The target is a transposon-transfer assisting family protein from Eubacteriales.

Target sequence: MMFTVEEMNLIRAMDHTCRRMAIFDIKTSIPNIEDHELKELCEKALKKISAMTDADFAAIDFAVYEEVEENE

Starting nanobody (VHH) binder, numbered sequentially along the chain: QLQLVESGGGLVQAGGSMRLSCAASGTSYIQYMGWHRQAPGKQRELVARIGNGITLYDDSVKGRFTISRDNTKNTVYLQMNSLKVEDTAVYYCAAIVISFNGRILTRKIYWGQGTQVTVSS

Backbone model:
């Protein structure tokens, strides 16, 4: 199924270069999240990303619309 | 702030081995650490990542390189075996800090100064 707006915003904040990288970022984040709602959002997104194929993930448009400065 | 210091680079013959080290200092919590490399005239590319017991490798280095973390924490290593001339690059340590302020998530990448690895035939 589709990601919610909140799930899309979360994934955009992570390394979404490919499915494996998004899974890596979300998985390594969950143990350190204290906010219950944010933790639940991460768990839901992780579940959806884990259930799809690499090709399905690659087809999702995580549009980048802002200029990105170097690591600051 | 977070500072990263790489060490262990140098000159090695093809087929040889080399071990890189990266020590992080500062008070920031580090979500994961990794290594990237940049050959002359090329873009910086991912080599390997490690965090929370999970590793990820670029396909070009699988089976030859091993990323690991020292139990003393905030130090990451890259064991490079069966080195090839095409592994020649400046290797950069990276540390990723993810901060949560309520529901706001901020992701920041810190880079080391780089260490040269040269593989001669």
């Amino acid at each position: 199924m589709m990601f919610t707006v909140e799930e899309m915003n979360l994934i955009r904040a992570m390394d979404h270069t490919c499915r494996r990288m998004a899974i890596f970022d979300i998985k390594t984040s969950i143990p350190n999240i204290e906010d219950h709602e944010l933790k639940e959002l991460c768990e839901k997104a992780l579940k959806k990303i884990s259930a799809m194929t690499d090709a399905d993930f690659a087809a999702i448009d995580f549009a980048v619309y802002e200029e990105v400065e170097e690591n600051e | 702030q977070l500072q990263l210091v790489e060490s262990g680079g140098g000159l090695v013959q093809a087929g040889g081995s080399m071990r890189l080290s990266c020590a992080a200092s500062g008070t920031s919590y580090i979500q994961y650490m990794g290594w990237h490399r940049q050959a002359p005239g090329k873009q910086r590319e991912l080599v390997a990542r490690i965090g929370n017991g999970i590793t990820l490798y670029d396909d070009s280095v699988k089976g030859r390189f091993t990323i690991s973390r020292d139990n003393t924490k905030n130090t990451v290593y890259l064991q490079m075996n069966s080195l090839k001339v095409e592994d020649t690059a400046v290797y950069y340590c990276a540390a990723i800090v993810i901060s949560f302020n309520g529901r706001i998530l901020t992701r920041k990448i810190y880079w080391g100064q780089g260490t040269q690895v040269t593989v001669s035939s």

All structures and substitution effects described here are computational predictions, not measurements.

## Trial 1: I54H

When I54H is applied to CDR2 of the binder, contact with the target is predicted to weaken. The substitution exchanges a branched hydrocarbon side chain for a polar imidazole ring. Neither the starting design nor the variant can be placed reliably on the target, so no particular contact accounts for the decline. The starting design remains the running best.

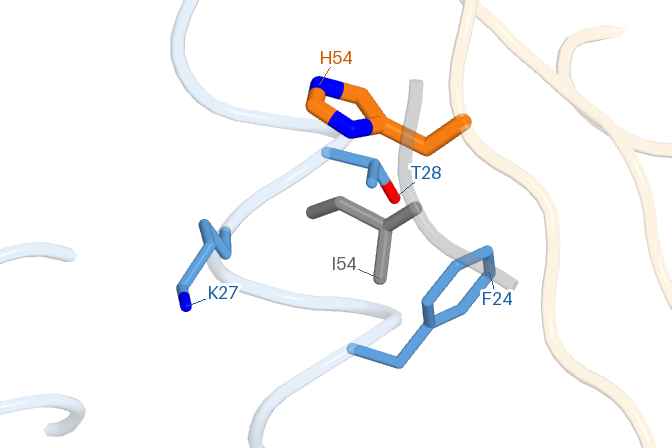
Binder substitution I54H with target F24, K27 and T28, showing the old side chain in gray, the new one in orange and target residues in blue. The close-ups each come from a single predicted structure, whose polar contacts are dashed; the text follows the consensus of the predictions, so the two can differ.

## Trial 2: I109T

If the binder is edited by I109T in CDR3, it is expected to bind the target about as strongly. Threonine keeps the β-branching of isoleucine but is smaller and carries a hydroxyl group. The binding geometry is uncertain with either residue, and the substitution is not retained.

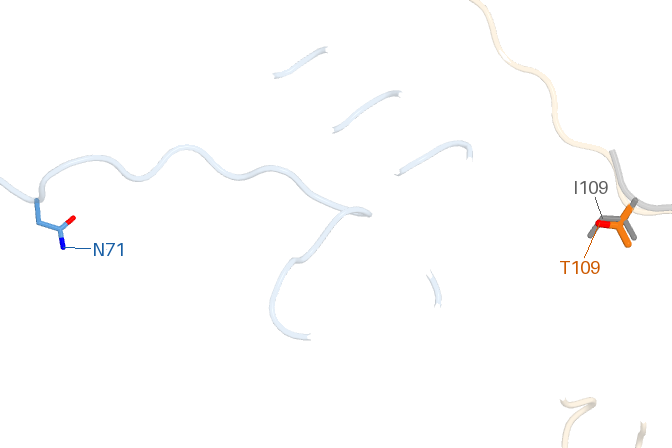
Binder substitution I109T with target N71.

## Trial 3: Y32L

When Y32L is modeled in CDR1, the stability of the complex is essentially unaffected. Leucine removes the aromatic ring and hydroxyl of tyrosine while remaining fairly bulky. The binder still lacks a well-defined position on the target, and the running best keeps Y32.

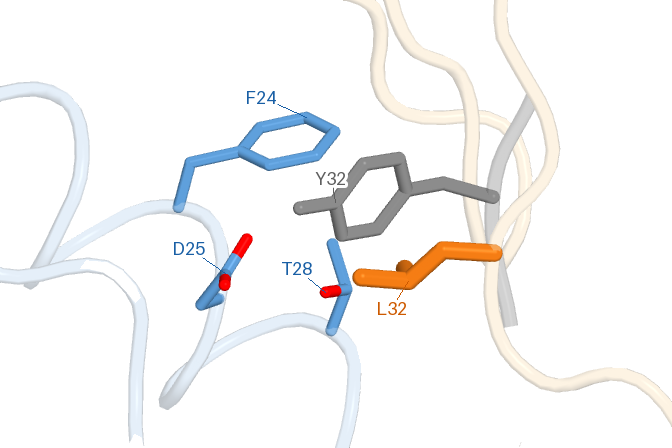
Binder substitution Y32L with target F24, D25 and T28.

## Trial 4: L56D

Relative to the running best, L56D in CDR2 gives a binder of roughly equivalent predicted strength. Replacing a hydrophobic side chain with a carboxylate is a substantial chemical change, but neither design has dependable contacts, so the result says little about what a formed interface would tolerate. The substitution is not carried forward.

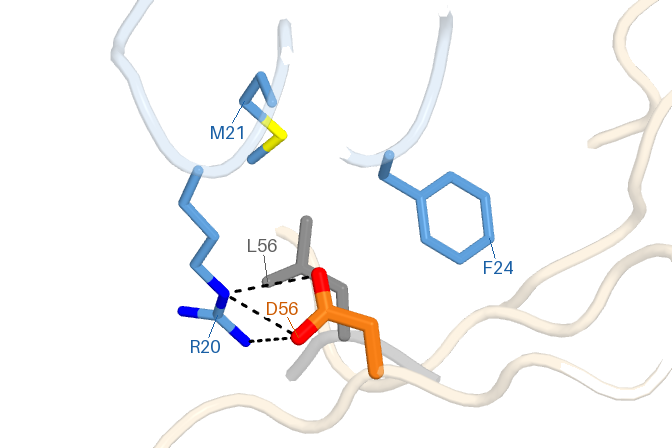
Binder substitution L56D with target R20, M21 and F24.

## Trial 5: K108Y

When K108Y is applied to CDR3, predicted binding persists largely unchanged. A flexible, positively charged side chain gives way to a neutral aromatic one, and the arrangement of the two proteins stays unresolved. The running best keeps K108.

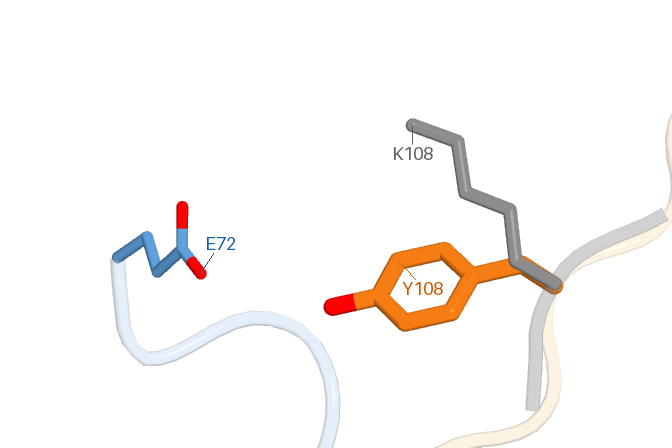
Binder substitution K108Y with target E72.

## Trial 6: I98N

With I98N in CDR3, the binder is predicted to hold the target about as strongly as before. Asparagine offers hydrogen-bonding groups in place of a nonpolar surface, but no partner can be assigned with confidence to either side chain. I98 is retained.

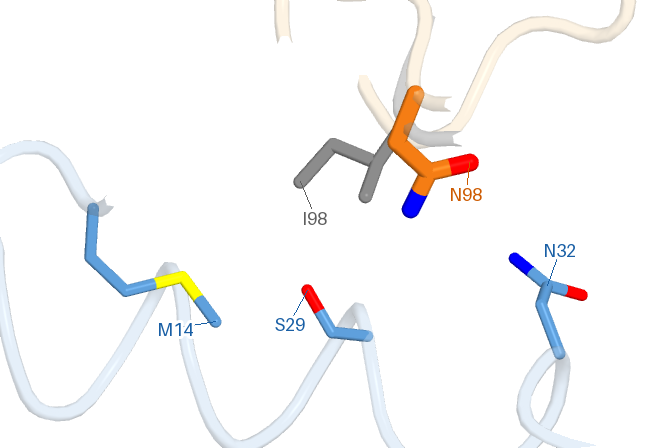
Binder substitution I98N with target M14, S29 and N32.

## Trial 7: R107N

When R107N is modeled in CDR3, the complex is destabilized. Asparagine lacks both the reach and the positive charge of arginine, and either loss may matter. Because the docking of both designs is uncertain, this comparison cannot identify a lost interaction. R107 stays.

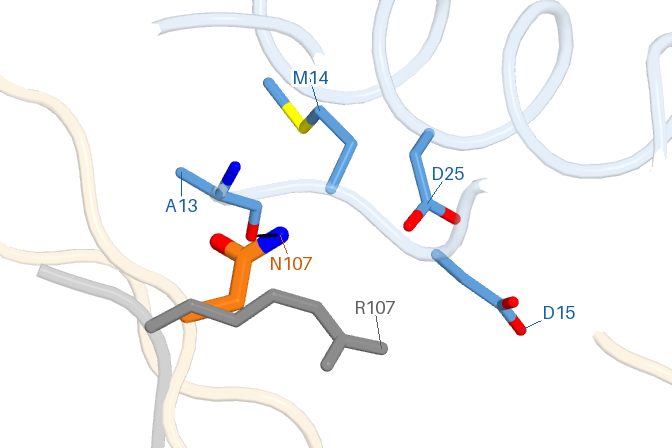
Binder substitution R107N with target A13, M14, D15 and D25.

## Trial 8: F100M

Relative to the running best, F100M in CDR3 yields a comparable binder in the prediction. The contacts of F100 are undefined in the starting design, whereas M100 rests against target I33 and L38. Flexible, nonpolar methionine suits these aliphatic residues, but the clearer placement brings no appreciable advantage, and F100 is kept.

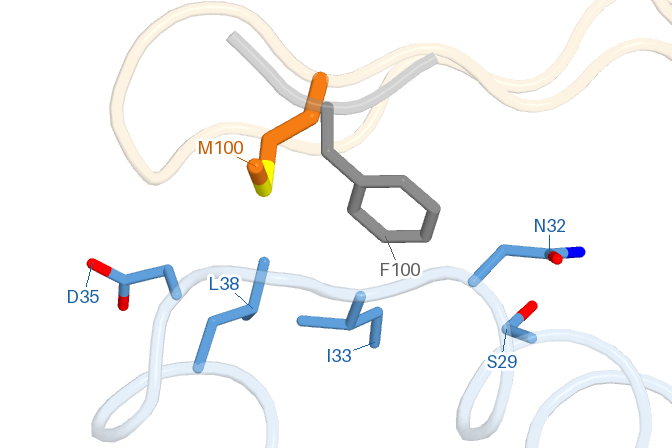
Binder substitution F100M with target S29, N32, I33, D35 and L38.

## Trial 9: L56V

When L56V is applied to CDR2, association with the target is expected to weaken. Valine is shorter than leucine and branches closer to the backbone. Lost hydrophobic surface is an insufficient explanation, since aspartate is tolerated here in trial 4, and neither structure is reliable enough to suggest another. The starting design is still the running best.

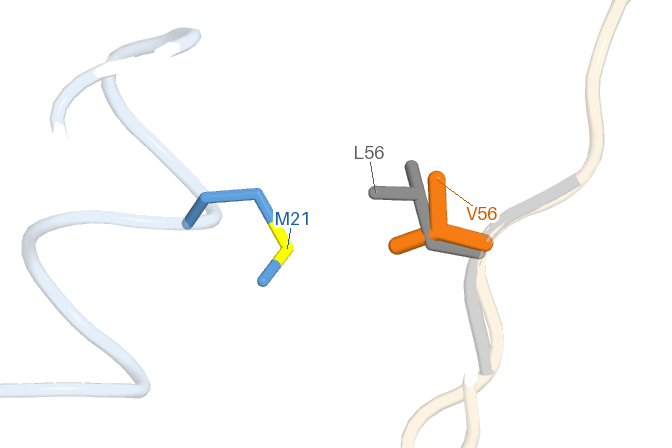
Binder substitution L56V with target M21, with the old binder superimposed on the new pose.

## Trial 10: Y32A

If the binder is edited by Y32A in CDR1, it is predicted to bind the target far more strongly. The previously uncertain complex takes on a defined arrangement, in which the methyl group of binder A32 lies against target F24.

Leucine at this position makes little difference in trial 3, so removing the tyrosine ring is not enough. A plausible inference is that both larger side chains obstruct the approach to the target helix bearing F24, while alanine leaves room and still supplies a nonpolar contact. The Y32A variant becomes the running best.

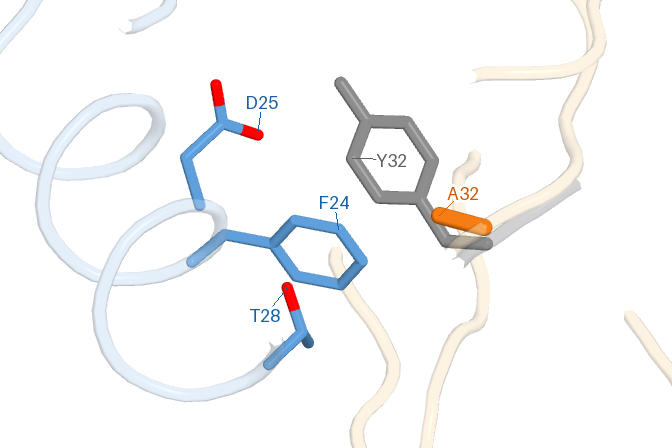
Binder substitution Y32A with target F24, D25 and T28.

## Trial 11: R107L

Relative to the running best, R107L in CDR3 is predicted to make the nanobody a far poorer binder. Before the substitution, R107 lies along target M14 and D15 and forms salt bridges with target D15 and D25. Afterward, the binder can no longer be positioned reliably.

Leucine offers nonpolar surface but cannot pair with carboxylates. Together with the decline for asparagine in trial 7, this suggests that the acidic site calls for a long, positively charged side chain. R107 is retained.

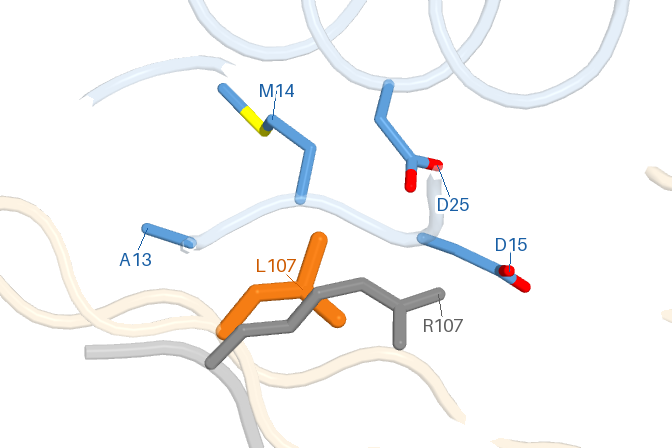
Binder substitution R107L with target A13, M14, D15 and D25.

## Trial 12: G51L

When G51L is modeled in CDR2, the complex is severely destabilized. Binder G51 only grazes target F24 and T28, yet the leucine variant loses its defined orientation. There may be no room for a large side chain so close to the target helix, or the loop may need backbone angles that glycine adopts most easily. The substitution is set aside.

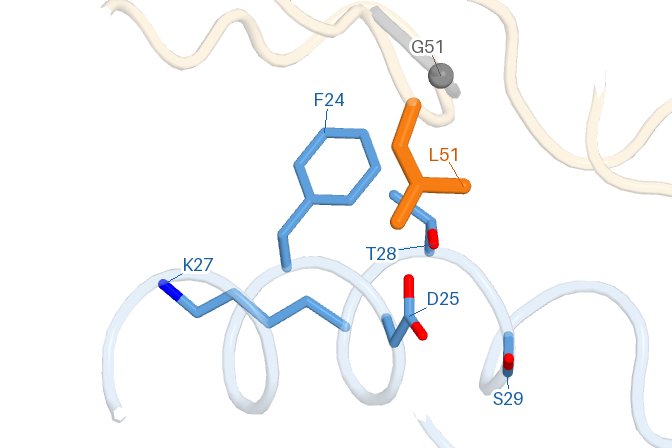
Binder substitution G51L with target F24, D25, K27, T28 and S29, with the variant superimposed on the earlier design's pose.

## Trial 13: I50P

When I50P is applied to CDR2, predicted binding weakens sharply. I50 makes only marginal contact with target F24, and the proline variant has no dependable placement. Losing so light a contact seems unlikely to explain the effect. More probably, proline distorts the start of CDR2, because it restricts the backbone and lacks an amide hydrogen. The running best keeps I50.

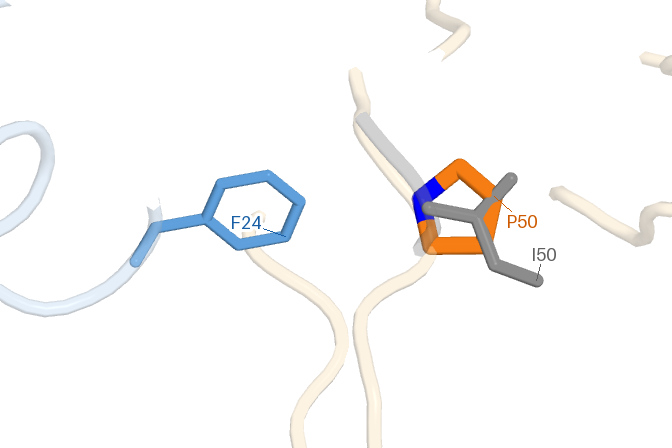
Binder substitution I50P with target F24, with the variant superimposed on the earlier design's pose.

## Trial 14: L105V

With L105V in CDR3, the binder is expected to bind the target more strongly. L105 sits against target A13 and M14, whereas V105 keeps the A13 contact and exchanges M14 for target L38. Elsewhere in the loop, binder F100 gains contact with target S29.

The shorter, β-branched side chain preserves the nonpolar character of this patch and may let CDR3 settle more closely against the target. L105V joins Y32A in the running best.

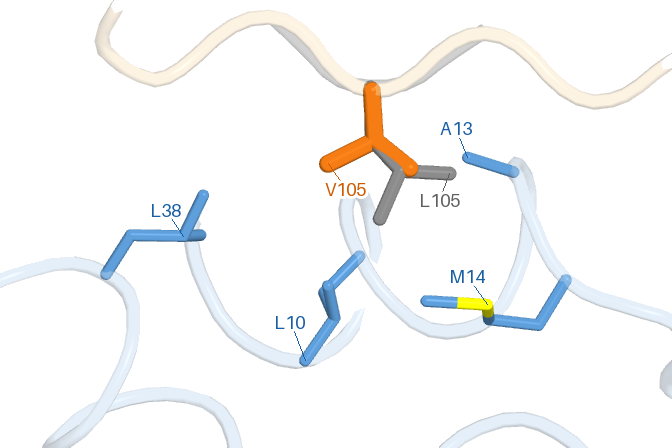
Binder substitution L105V with target L10, A13, M14 and L38.

## Trial 15: I109E

When I109E is modeled in CDR3, the complex is stabilized. I109 has no persistent contact with the target, while E109 lies near target D15. Neighboring negative charges would ordinarily repel, so the contacts do not explain the gain.

An indirect effect, such as glutamate helping to orient nearby binder R107, is possible but speculative. Threonine has little effect here in trial 2, although that comparison uses a different background. I109E is carried forward.

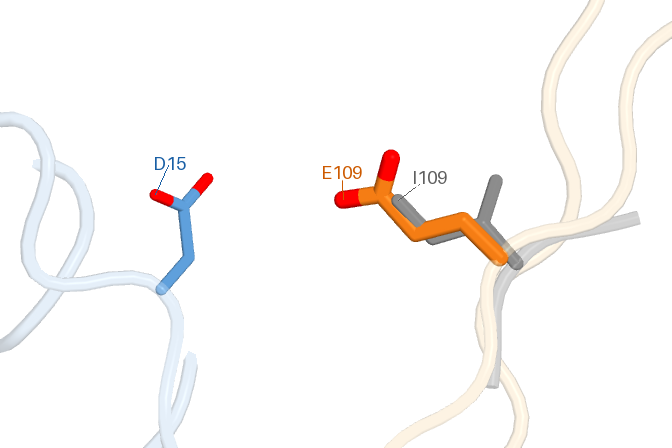
Binder substitution I109E with target D15.

## Trial 16: R103G

Relative to the running best, R103G in CDR3 leaves predicted binding about the same. R103 forms salt bridges with target E6 and E37, whereas G103 merely brushes target D35 and L38. These salt bridges may contribute little net stability, as is common when charged groups can interact with water instead, or glycine may compensate by relaxing the loop. The running best keeps R103.

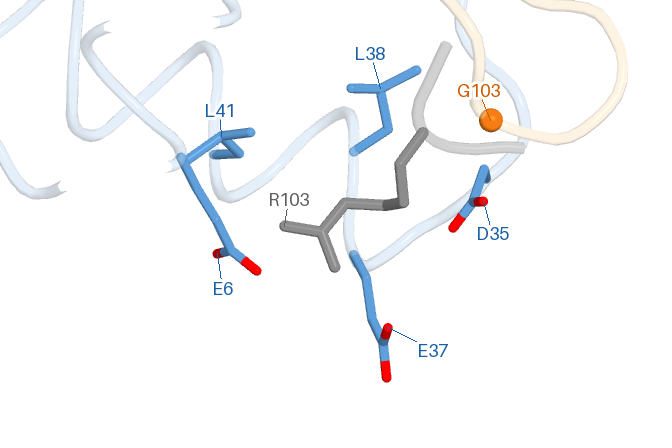
Binder substitution R103G with target E6, D35, E37, L38 and L41.

## Final design and target preferences

The best design in the series combines Y32A, L105V and I109E. Its interface is modeled with confidence, and it is predicted to bind far better than the starting design.

Final sequence: QLQLVESGGGLVQAGGSMRLSCAASGTSYIQAMGWHRQAPGKQRELVARIGNGITLYDDSVKGRFTISRDNTKNTVYLQMNSLKVEDTAVYYCAAIVISFNGRIVTRKEYWGQGTQVTVSS

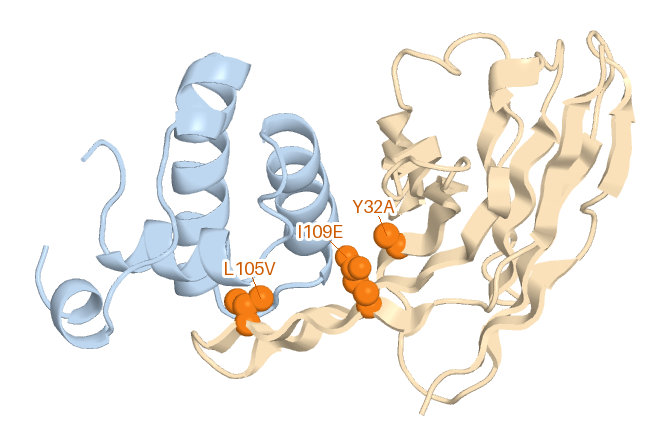
The whole final complex, with the target in pale blue, the binder in pale orange and side chains that differ from the start as orange spheres.

The predictions favor a binder that fits closely against the target helix around F24 and T28. This calls for a small side chain at binder position 32, where alanine outperforms tyrosine and leucine, and for keeping I50 and G51. In the final model, binder I54 and L56 add nonpolar contact with target F24, while binder Q31 hydrogen-bonds to target T28, S29 and N32.

Among charged contacts, the best supported is that of binder R107 with target D15 and D25. Binder R49 also pairs with target D15, and binder D59 with target R20, although these positions, like Q31, are untested. The salt bridges of binder R103 appear dispensable, and glutamate is favored at position 109 for reasons that remain unclear.

The target's nonpolar surface at A13, I33 and L38 is matched by hydrophobic CDR3 residues, with valine preferred to leucine at 105 and phenylalanine retained at 100. The changes the predictions disfavor most are bulk at binder positions 32 and 51, proline at 50 and loss of arginine at 107. I54H and L56V are also unfavorable in the starting background.